# Mutations in a nanobody designed against dihydrofolate reductase

The target is dihydrofolate reductase from Phyllobacteriaceae.

Target sequence: MKHTVVRVMCAIGQSGQLGLDGGLPWEGNRAPIYRADVARFFELTRGHVLLAGPKTIASVPDYARTDRELVVVRSSMDPEETLSRFAGRIVFIGGGPPVWDAYARFVSHWDITRLPYDGPADRWFNPNWLLGKT

Starting nanobody, numbered sequentially along the chain: EVQLVESGGGLVQPGGSLRLSCTASGMISGLNLMGWYRQAPGNQRELAATILGGGGTNYADSVKGRFTISRDKNTVYLQMNSLKPEDTAVYYCHLVLVPRGQPQVEYWGQGTQVTVSS

Computed backbone of the complex, before any changes:
Amino acid sequence: MKHTVVRVMCAIGQSGQLGLDGGLPWEGNRAPIYRADVARFFELTRGHVLLAGPKTIASVPDYARTDRELVVVRSSMDPEETLSRFAGRIVFIGGGPPVWDAYARFVSHWDITRLPYDGPADRWFNPNWLLGKT
Amino acid sequence: EVQLVESGGGLVQPGGSLRLSCTASGMISGLNLMGWYRQAPGNQRELAATILGGGGTNYADSVKGRFTISRDKNTVYLQMNSLKPEDTAVYYCHLVLVPRGQPQVEYWGQGTQVTVSS
Repeated sequence: MKHTVVRVMCAIGQSGQLGLDGGLPWEGNRAPIYRADVARFFELTRGHVLLAGPKTIASVPDYARTDRELVVVRSSMDPEETLSRFAGRIVFIGGGPPVWDAYARFVSHWDITRLPYDGPADRWFNPNWLLGKT
Repeated sequence: EVQLVESGGGLVQPGGSLRLSCTASGMISGLNLMGWYRQAPGNQRELAATILGGGGTNYADSVKGRFTISRDKNTVYLQMNSLKPEDTAVYYCHLVLVPRGQPQVEYWGQGTQVTVSS
């Protein structure tokens, strides 16, 4: 019986910075390392399901909207039921933090990039997310 | 292969303090999480505190404000203040390696006894 493969790809700063003012802390930074992270994300998720909150899905660039399945999740949706719709697929959970709170226990693989960002943030990676499958 | 060596357990009176330490012997690199679990007689092993390499911490509600986790490279510490008899347990060091896009690998220490009794 096929089941859903659930993964996370995300990037964090040196202190675990994950967000600032509703976006990425390094948003707008054109340095190659940040651009390469974005490119890697969309290449490795191509052809799969990207499941995320409304703001995260809205931020997906036009070139990446036709070659993957984009799924908006809301707090009213049951995570296990939602994931069951994608049997035999790979589903990447794209955040933000409330979505990771709800879905972390189903994640089998974490692909986390540590970027050299050391500036401000208002959202931080929660280490407890890595323990959801214990 | 990684080995975890704990120390610092013992017998203490209620209200006292203990500091546990755990050193990972062997090579650890990349993203990893270290922490402490505890198991009282007759109970399941439960999380006490975790710390991500490079910062973020998390605590069980039962220990918030009394326990502080900290880390220096491959050594993790648990400062336990205002100890209560219900903190009596074997405390286990825990390491999770998080390789990019691969299954996590877990290691456990052998445990150190903490006894809080008058």

All structures and binding outcomes described here are computed predictions, not measurements.

## L52D

The predicted affinity of the L52D candidate, set against the starting design, comes out far behind. Binder L52, in CDR2, rests against target F125, whereas the aspartate version cannot be placed on the target with confidence. Bringing a charge up to a nonpolar ring is a likely cause. The starting design remains the running best.

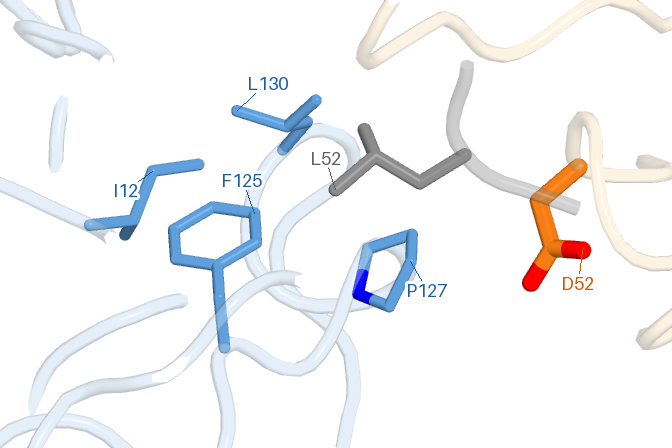
L52D near target I12, F125, P127 and L130, with the old side chain gray, the new one orange and target residues blue. Throughout, dashed lines are the polar contacts of just the one model drawn; the text goes by what most predictions agree on, which may be fewer bonds.

## L31V and L52N

Once L31V and L52N are made, the binder is predicted to grip the target far more loosely than the running best does. The original leucines meet target I112 from CDR1 and target F125 from CDR2, and without them no reliable binding arrangement emerges. Valine has less reach and asparagine is polar, so either could weaken nonpolar contact. Neither is kept.

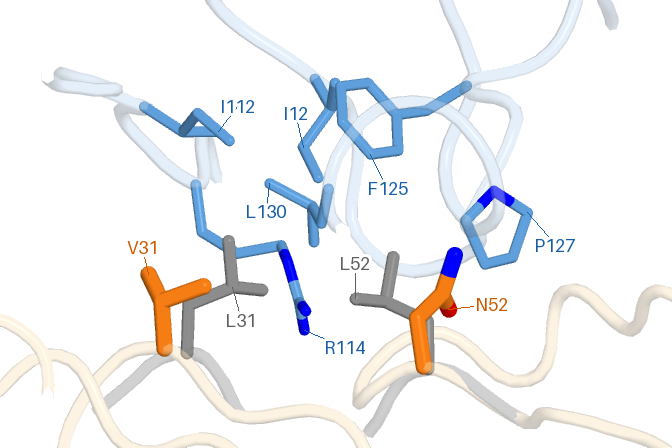
L31V and L52N, laid onto the earlier pose, near target I112, R114, F125 and P127.

## L33R and V98I

For L33R and V98I together, the predicted consequence is that binding worsens greatly. Binder L33 in CDR1 lies against target P127, L130 and L131, and binder V98 in CDR3 also meets L130. The candidate has no dependable docked structure and is dropped. Arginine seems poorly suited to this hydrophobic helical patch, although the larger isoleucine may contribute.

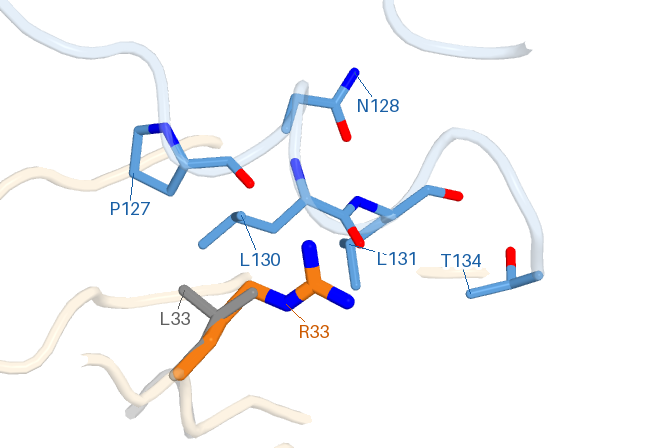
L33R, laid onto the earlier pose, near target P127, L130 and L131.

## G101F

Following G101F, the modelled complex shows severely impaired binding. In CDR3, G101 forms a backbone hydrogen bond with the backbone of target strand residue W110. With phenylalanine, the binder's placement becomes uncertain. Such a close approach may need glycine's small size or flexibility, and glycine stays.

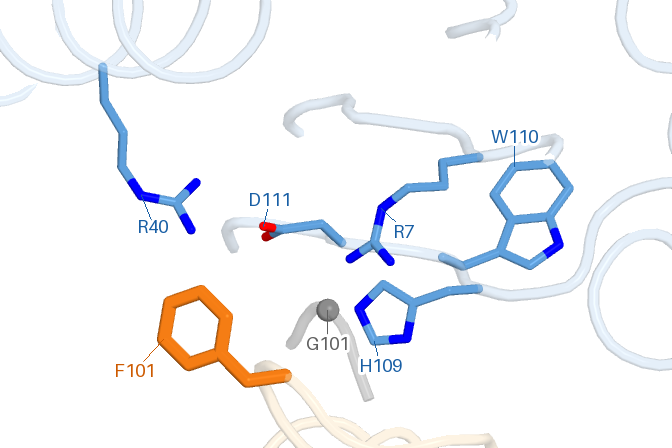
G101F beside target R7, H109, W110 and D111.

## Q102E and Q104K

Against the running best, the Q102E and Q104K candidate wins on predicted affinity. Both positions lie in CDR3. Binder Q102 only grazes target H109, and E102 grazes H109 and W110. Binder K104 retains the glutamine's hydrogen bond to the backbone of target L130. Elsewhere, binder N58 gains a hydrogen bond to target N126, while binder G101 loses its bond to W110. This exchange does not clearly explain the gain. Both mutations enter the running best.

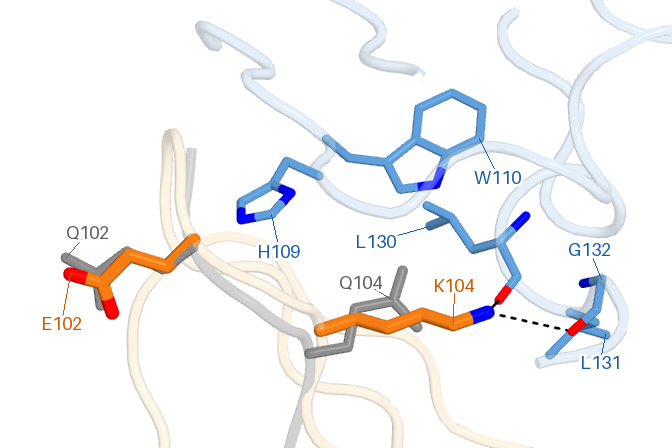
Q102E and Q104K with target H109, W110, L130 and L131.

## G55R and G56I

The computed affinity of the G55R and G56I candidate comes out ahead of the running best. These CDR2 glycines scarcely reach the target. R55 now lies along target Q14, hydrogen-bonds to S15 and forms a salt bridge with D118, though it also approaches the positive R114. I56 settles against target S15, G16 and P127.

Binder L52 gains contact with target F125 and L130. Meanwhile, binder L33 loses target P127, and binder N58 loses its bond to N126 and its packing against N128. Filling unused space beside the target's loops plausibly outweighs these losses, but the credit cannot be divided between the mutations. Both are carried forward.

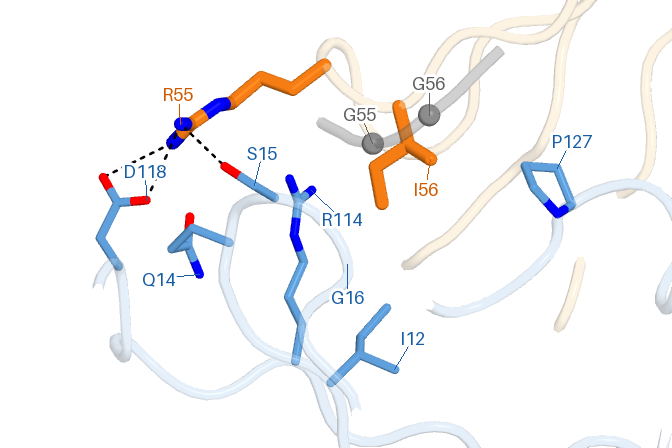
G55R and G56I with target Q14, S15, G16, R114, D118 and P127.

## L31Y and P103A

Once L31Y and P103A are made, the binder is expected to hold the target about as tightly as the running best does. Y31 keeps the leucine's contact with target I112 and adds I12 and R114. In CDR3, A103 touches target H109 as proline did and adds a backbone hydrogen bond to it. Binder K104 gains a backbone bond to target S108, but binder G53 loses its bond to R114 and binder L52 loses P127. Gains and losses may cancel, and neither mutation is adopted.

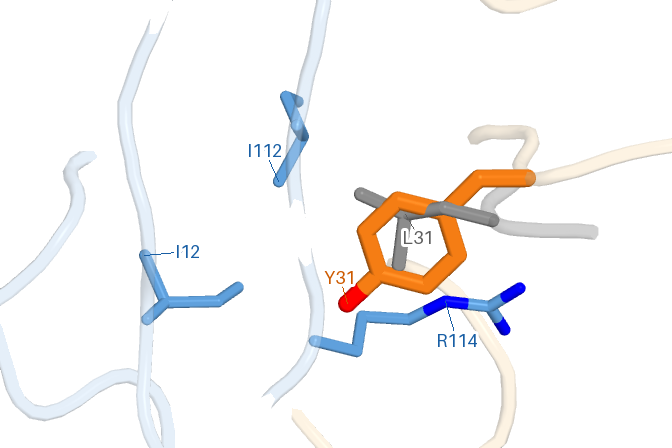
L31Y beside target I12, I112 and R114.

## G53Y

For G53Y, the prediction is that binding worsens. The CDR2 glycine's backbone hydrogen bond to target R114 gives way to tyrosine contacts with I12 and R114. Binder L52 loses target P127, while binder N58 regains its bond to N126. The preceding candidate lost the same backbone bond with no net penalty, so crowding or reduced loop flexibility may matter more. G53 is retained.

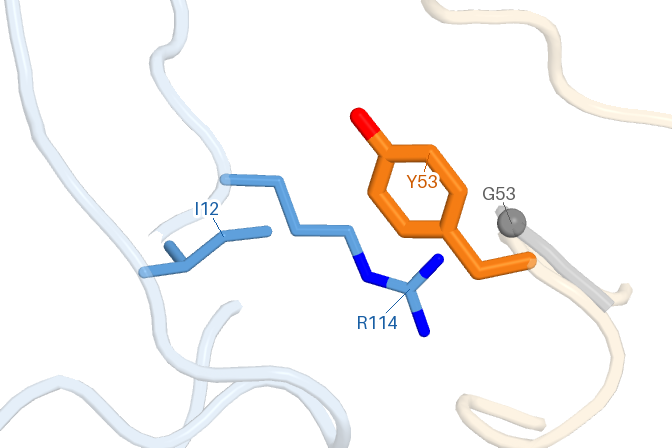
G53Y beside target I12 and R114.

## E106Q

Following E106Q, the complex shows essentially unchanged predicted binding. Neither side chain at this CDR3 position keeps a steady contact with the target, which probably explains why removing the charge matters little. Binder L33 loses target L130 and binder V98 loses target W110 without evident cost. The running best keeps E106.

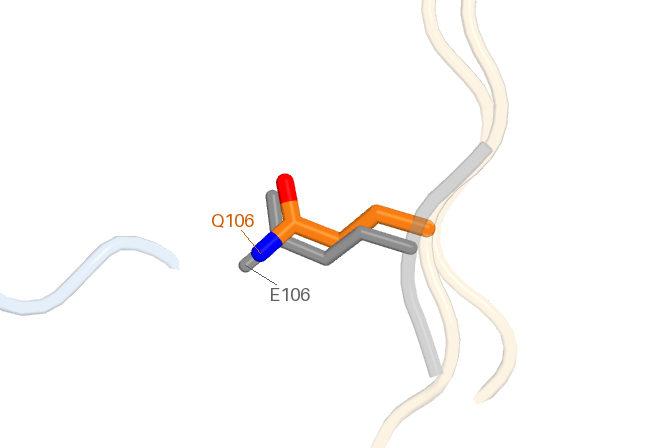
E106Q, with no target residue close enough to be drawn.

## G53P and P103G

Against the running best, the G53P and P103G candidate loses heavily on predicted affinity. P53 touches target R114 but lacks the glycine's hydrogen bond, and G103 gives up target H109 for a faint contact with W110. Binder L31 and L33 gain contacts, while binder L52 loses target L130 and R55 loses target Q14. Stiffening CDR2, loosening CDR3, or both could be responsible. The pair is discarded.

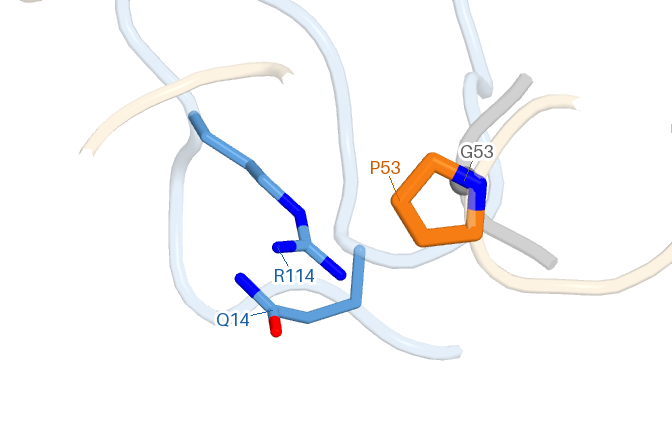
G53P near target Q14 and R114, with the old binder laid onto the new pose.

## L33W and G101E

The modelled affinity of the L33W and G101E candidate falls far behind the running best. Binder position 33 moves from target L130 and L131 to P127 and L130, and binder L52 loses L130. Where G101 brushed target R7, H109, W110 and D111, E101 brushes only H109. Tryptophan may crowd the helix, and glutamate may fit badly near the acidic D111. Neither is retained.

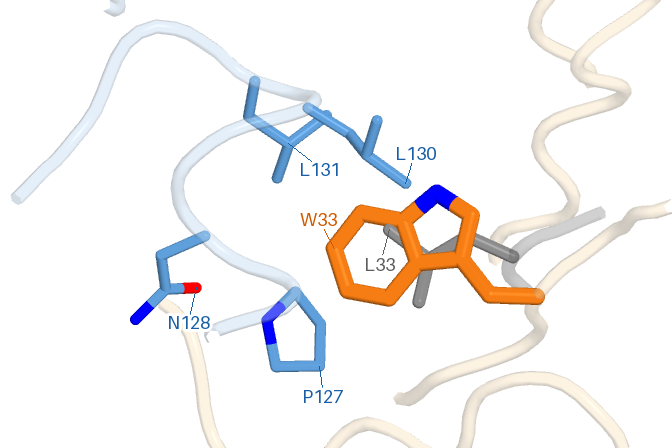
L33W with target P127, N128, L130 and L131.

## L33I and N58K

With L33I and N58K in place, the predicted grip is about as tight as that of the running best. I33 keeps target L131 and trades L130 for P127. In CDR2, K58 replaces a hydrogen bond to target N128 with contact along N126, P127 and N128. Binder framework residues Y37 and L47 also reach target K133, and L47 meets N128. The broader contact brings no net gain, so the running best stands.

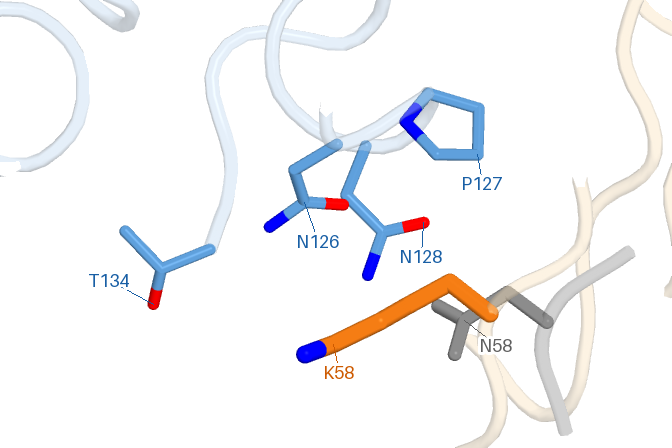
N58K with target N126, P127, N128 and T134.

## N58Y

For N58Y, the computed consequence is that binding improves. Tyrosine exchanges the asparagine's hydrogen bond to target N128 for contact across N126, P127 and N128. Binder L33 regains P127, and target W110 now meets binder K104 instead of V98. Lysine at position 58 reached the same residues, so a flat, rigid ring may cover them better, although the accompanying L33I clouds that comparison. N58Y joins the running best.

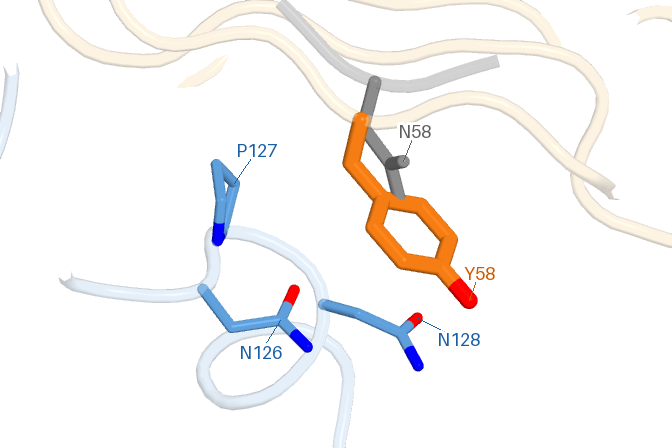
N58Y with target N126, P127 and N128.

## L33W and V98F

Following L33W and V98F, predicted binding is severely impaired. Binder L33 covers target P127, L130 and L131, with binder V98 sharing L130, but the aromatic pair yields no trustworthy complex. There may be too little room for large rings at this part of the helix. Both mutations are rejected.

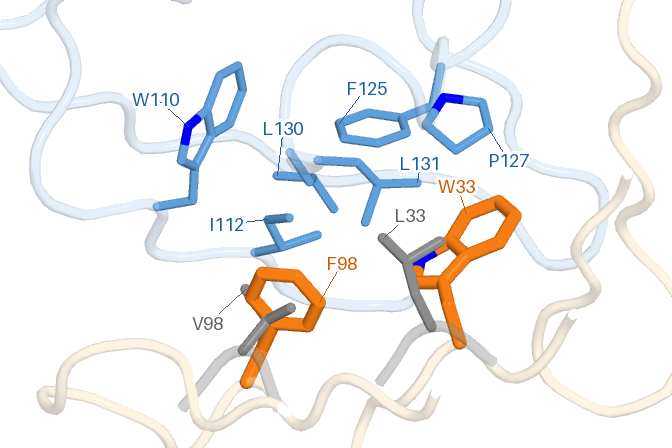
L33W and V98F near target W110, F125, P127, L130 and L131.

## L33F and L52D

Against the running best, the L33F and L52D candidate loses on computed affinity. F33 keeps target P127 and L130 but swaps L131 for F125. D52 abandons the leucine's contacts with target F125, P127 and L130 for a salt bridge to R114. Binder T50 gains P127, but binder G53 and R55 lose their hydrogen bonds to target R114 and S15, respectively. Given the earlier result for L52D alone, lost hydrophobic contact is a likely contributor. The pair is not kept.

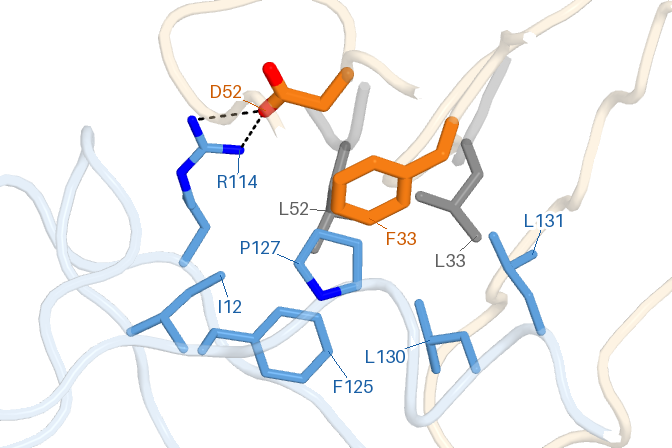
L33F and L52D with target R114, F125, P127, L130 and L131.

## R100E

The predicted affinity of the R100E candidate, set against the running best, comes out behind. R100 in CDR3 forms a salt bridge with target D111 and a hydrogen bond to T113, despite lying near target R40. Glutamate loses both and places its negative charge against D111. Pairing with D111 appears to matter more than avoiding R40, and arginine stays.

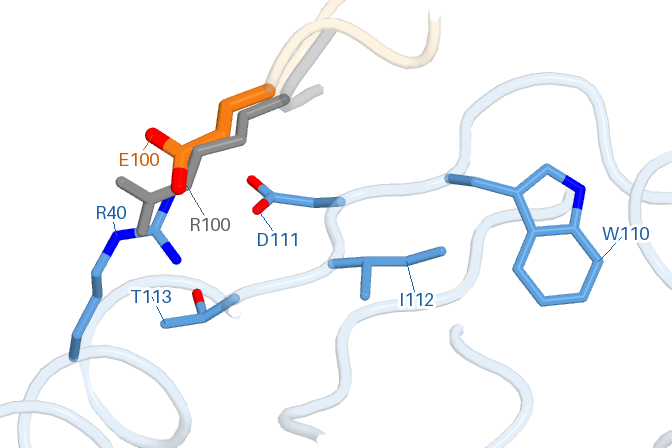
R100E with target R40, D111 and T113.

## E102G

Once E102G is made, the binder is predicted to grip about as firmly as the running best does. E102 only skims target S108, H109 and W110, and glycine still skims the latter two. The side chain seems dispensable, hinting that Q104K mattered more in the earlier pairing, though it was never tested alone. E102 remains.

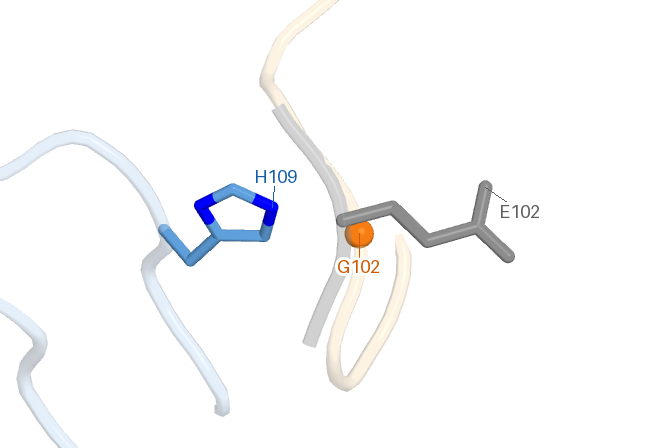
E102G beside target H109.

## I56V and V98W

For I56V and V98W, the modelled result is that binding worsens sharply. V56 keeps target S15, G16 and P127 and adds F125, while W98 still meets L130. However, the binder shifts on the target, its L33 losing P127 and its G53 losing the bond to R114. Tryptophan's bulk is a plausible cause, though it is not isolated here. Neither mutation is carried forward.

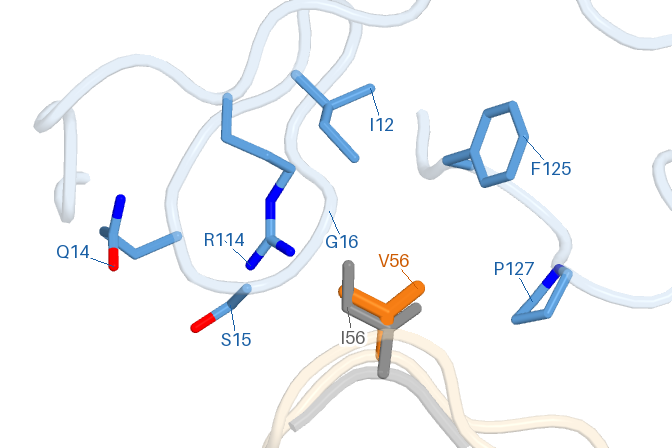
I56V with target S15, G16, F125 and P127.

## The final design and what the target wants

The overall best design carries G55R, G56I, N58Y, Q102E and Q104K. It is predicted to bind far better than the starting nanobody, and its interface is modelled with confidence.

Final sequence: EVQLVESGGGLVQPGGSLRLSCTASGMISGLNLMGWYRQAPGNQRELAATILGGRITYYADSVKGRFTISRDKNTVYLQMNSLKPEDTAVYYCHLVLVPRGEPKVEYWGQGTQVTVSS

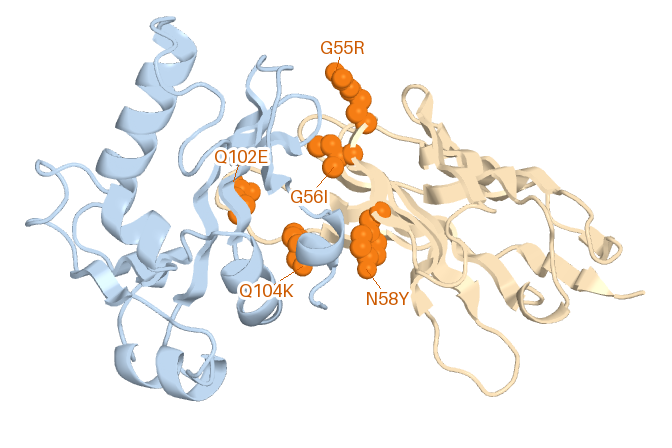
The final complex, with the target pale blue, the binder pale orange and side chains that differ from the start as orange spheres.

The predictions favor a core of medium-sized aliphatic side chains against target F125, P127, L130 and L131. Binder L33, L52 and V98 supply it, supported by L47 and T50, with L31 on target I112. Around this core they favor larger CDR2 side chains: arginine at 55 toward target Q14, S15 and D118, paired with isoleucine at 56, and tyrosine at 58 across target N126 to N128.

Along the target's H109 to R114 strand, the predictions favor a positive residue at binder position 100 for D111, and glycines at 53 and 101, whose backbones bond to target R114 and W110 in the final model. Binder P103 rests on target H109, and K104 links target W110 with the L130 backbone. Binder positions 102 and 106 tolerate the substitutions tried.

The predictions argue against an acid at binder position 52 or 100 and a bulky ring at 53 or 101. Candidates with asparagine at 52, arginine at 33, proline at 53, or aromatics at 33 or 98 also fare poorly, although each of these was tested only alongside another mutation.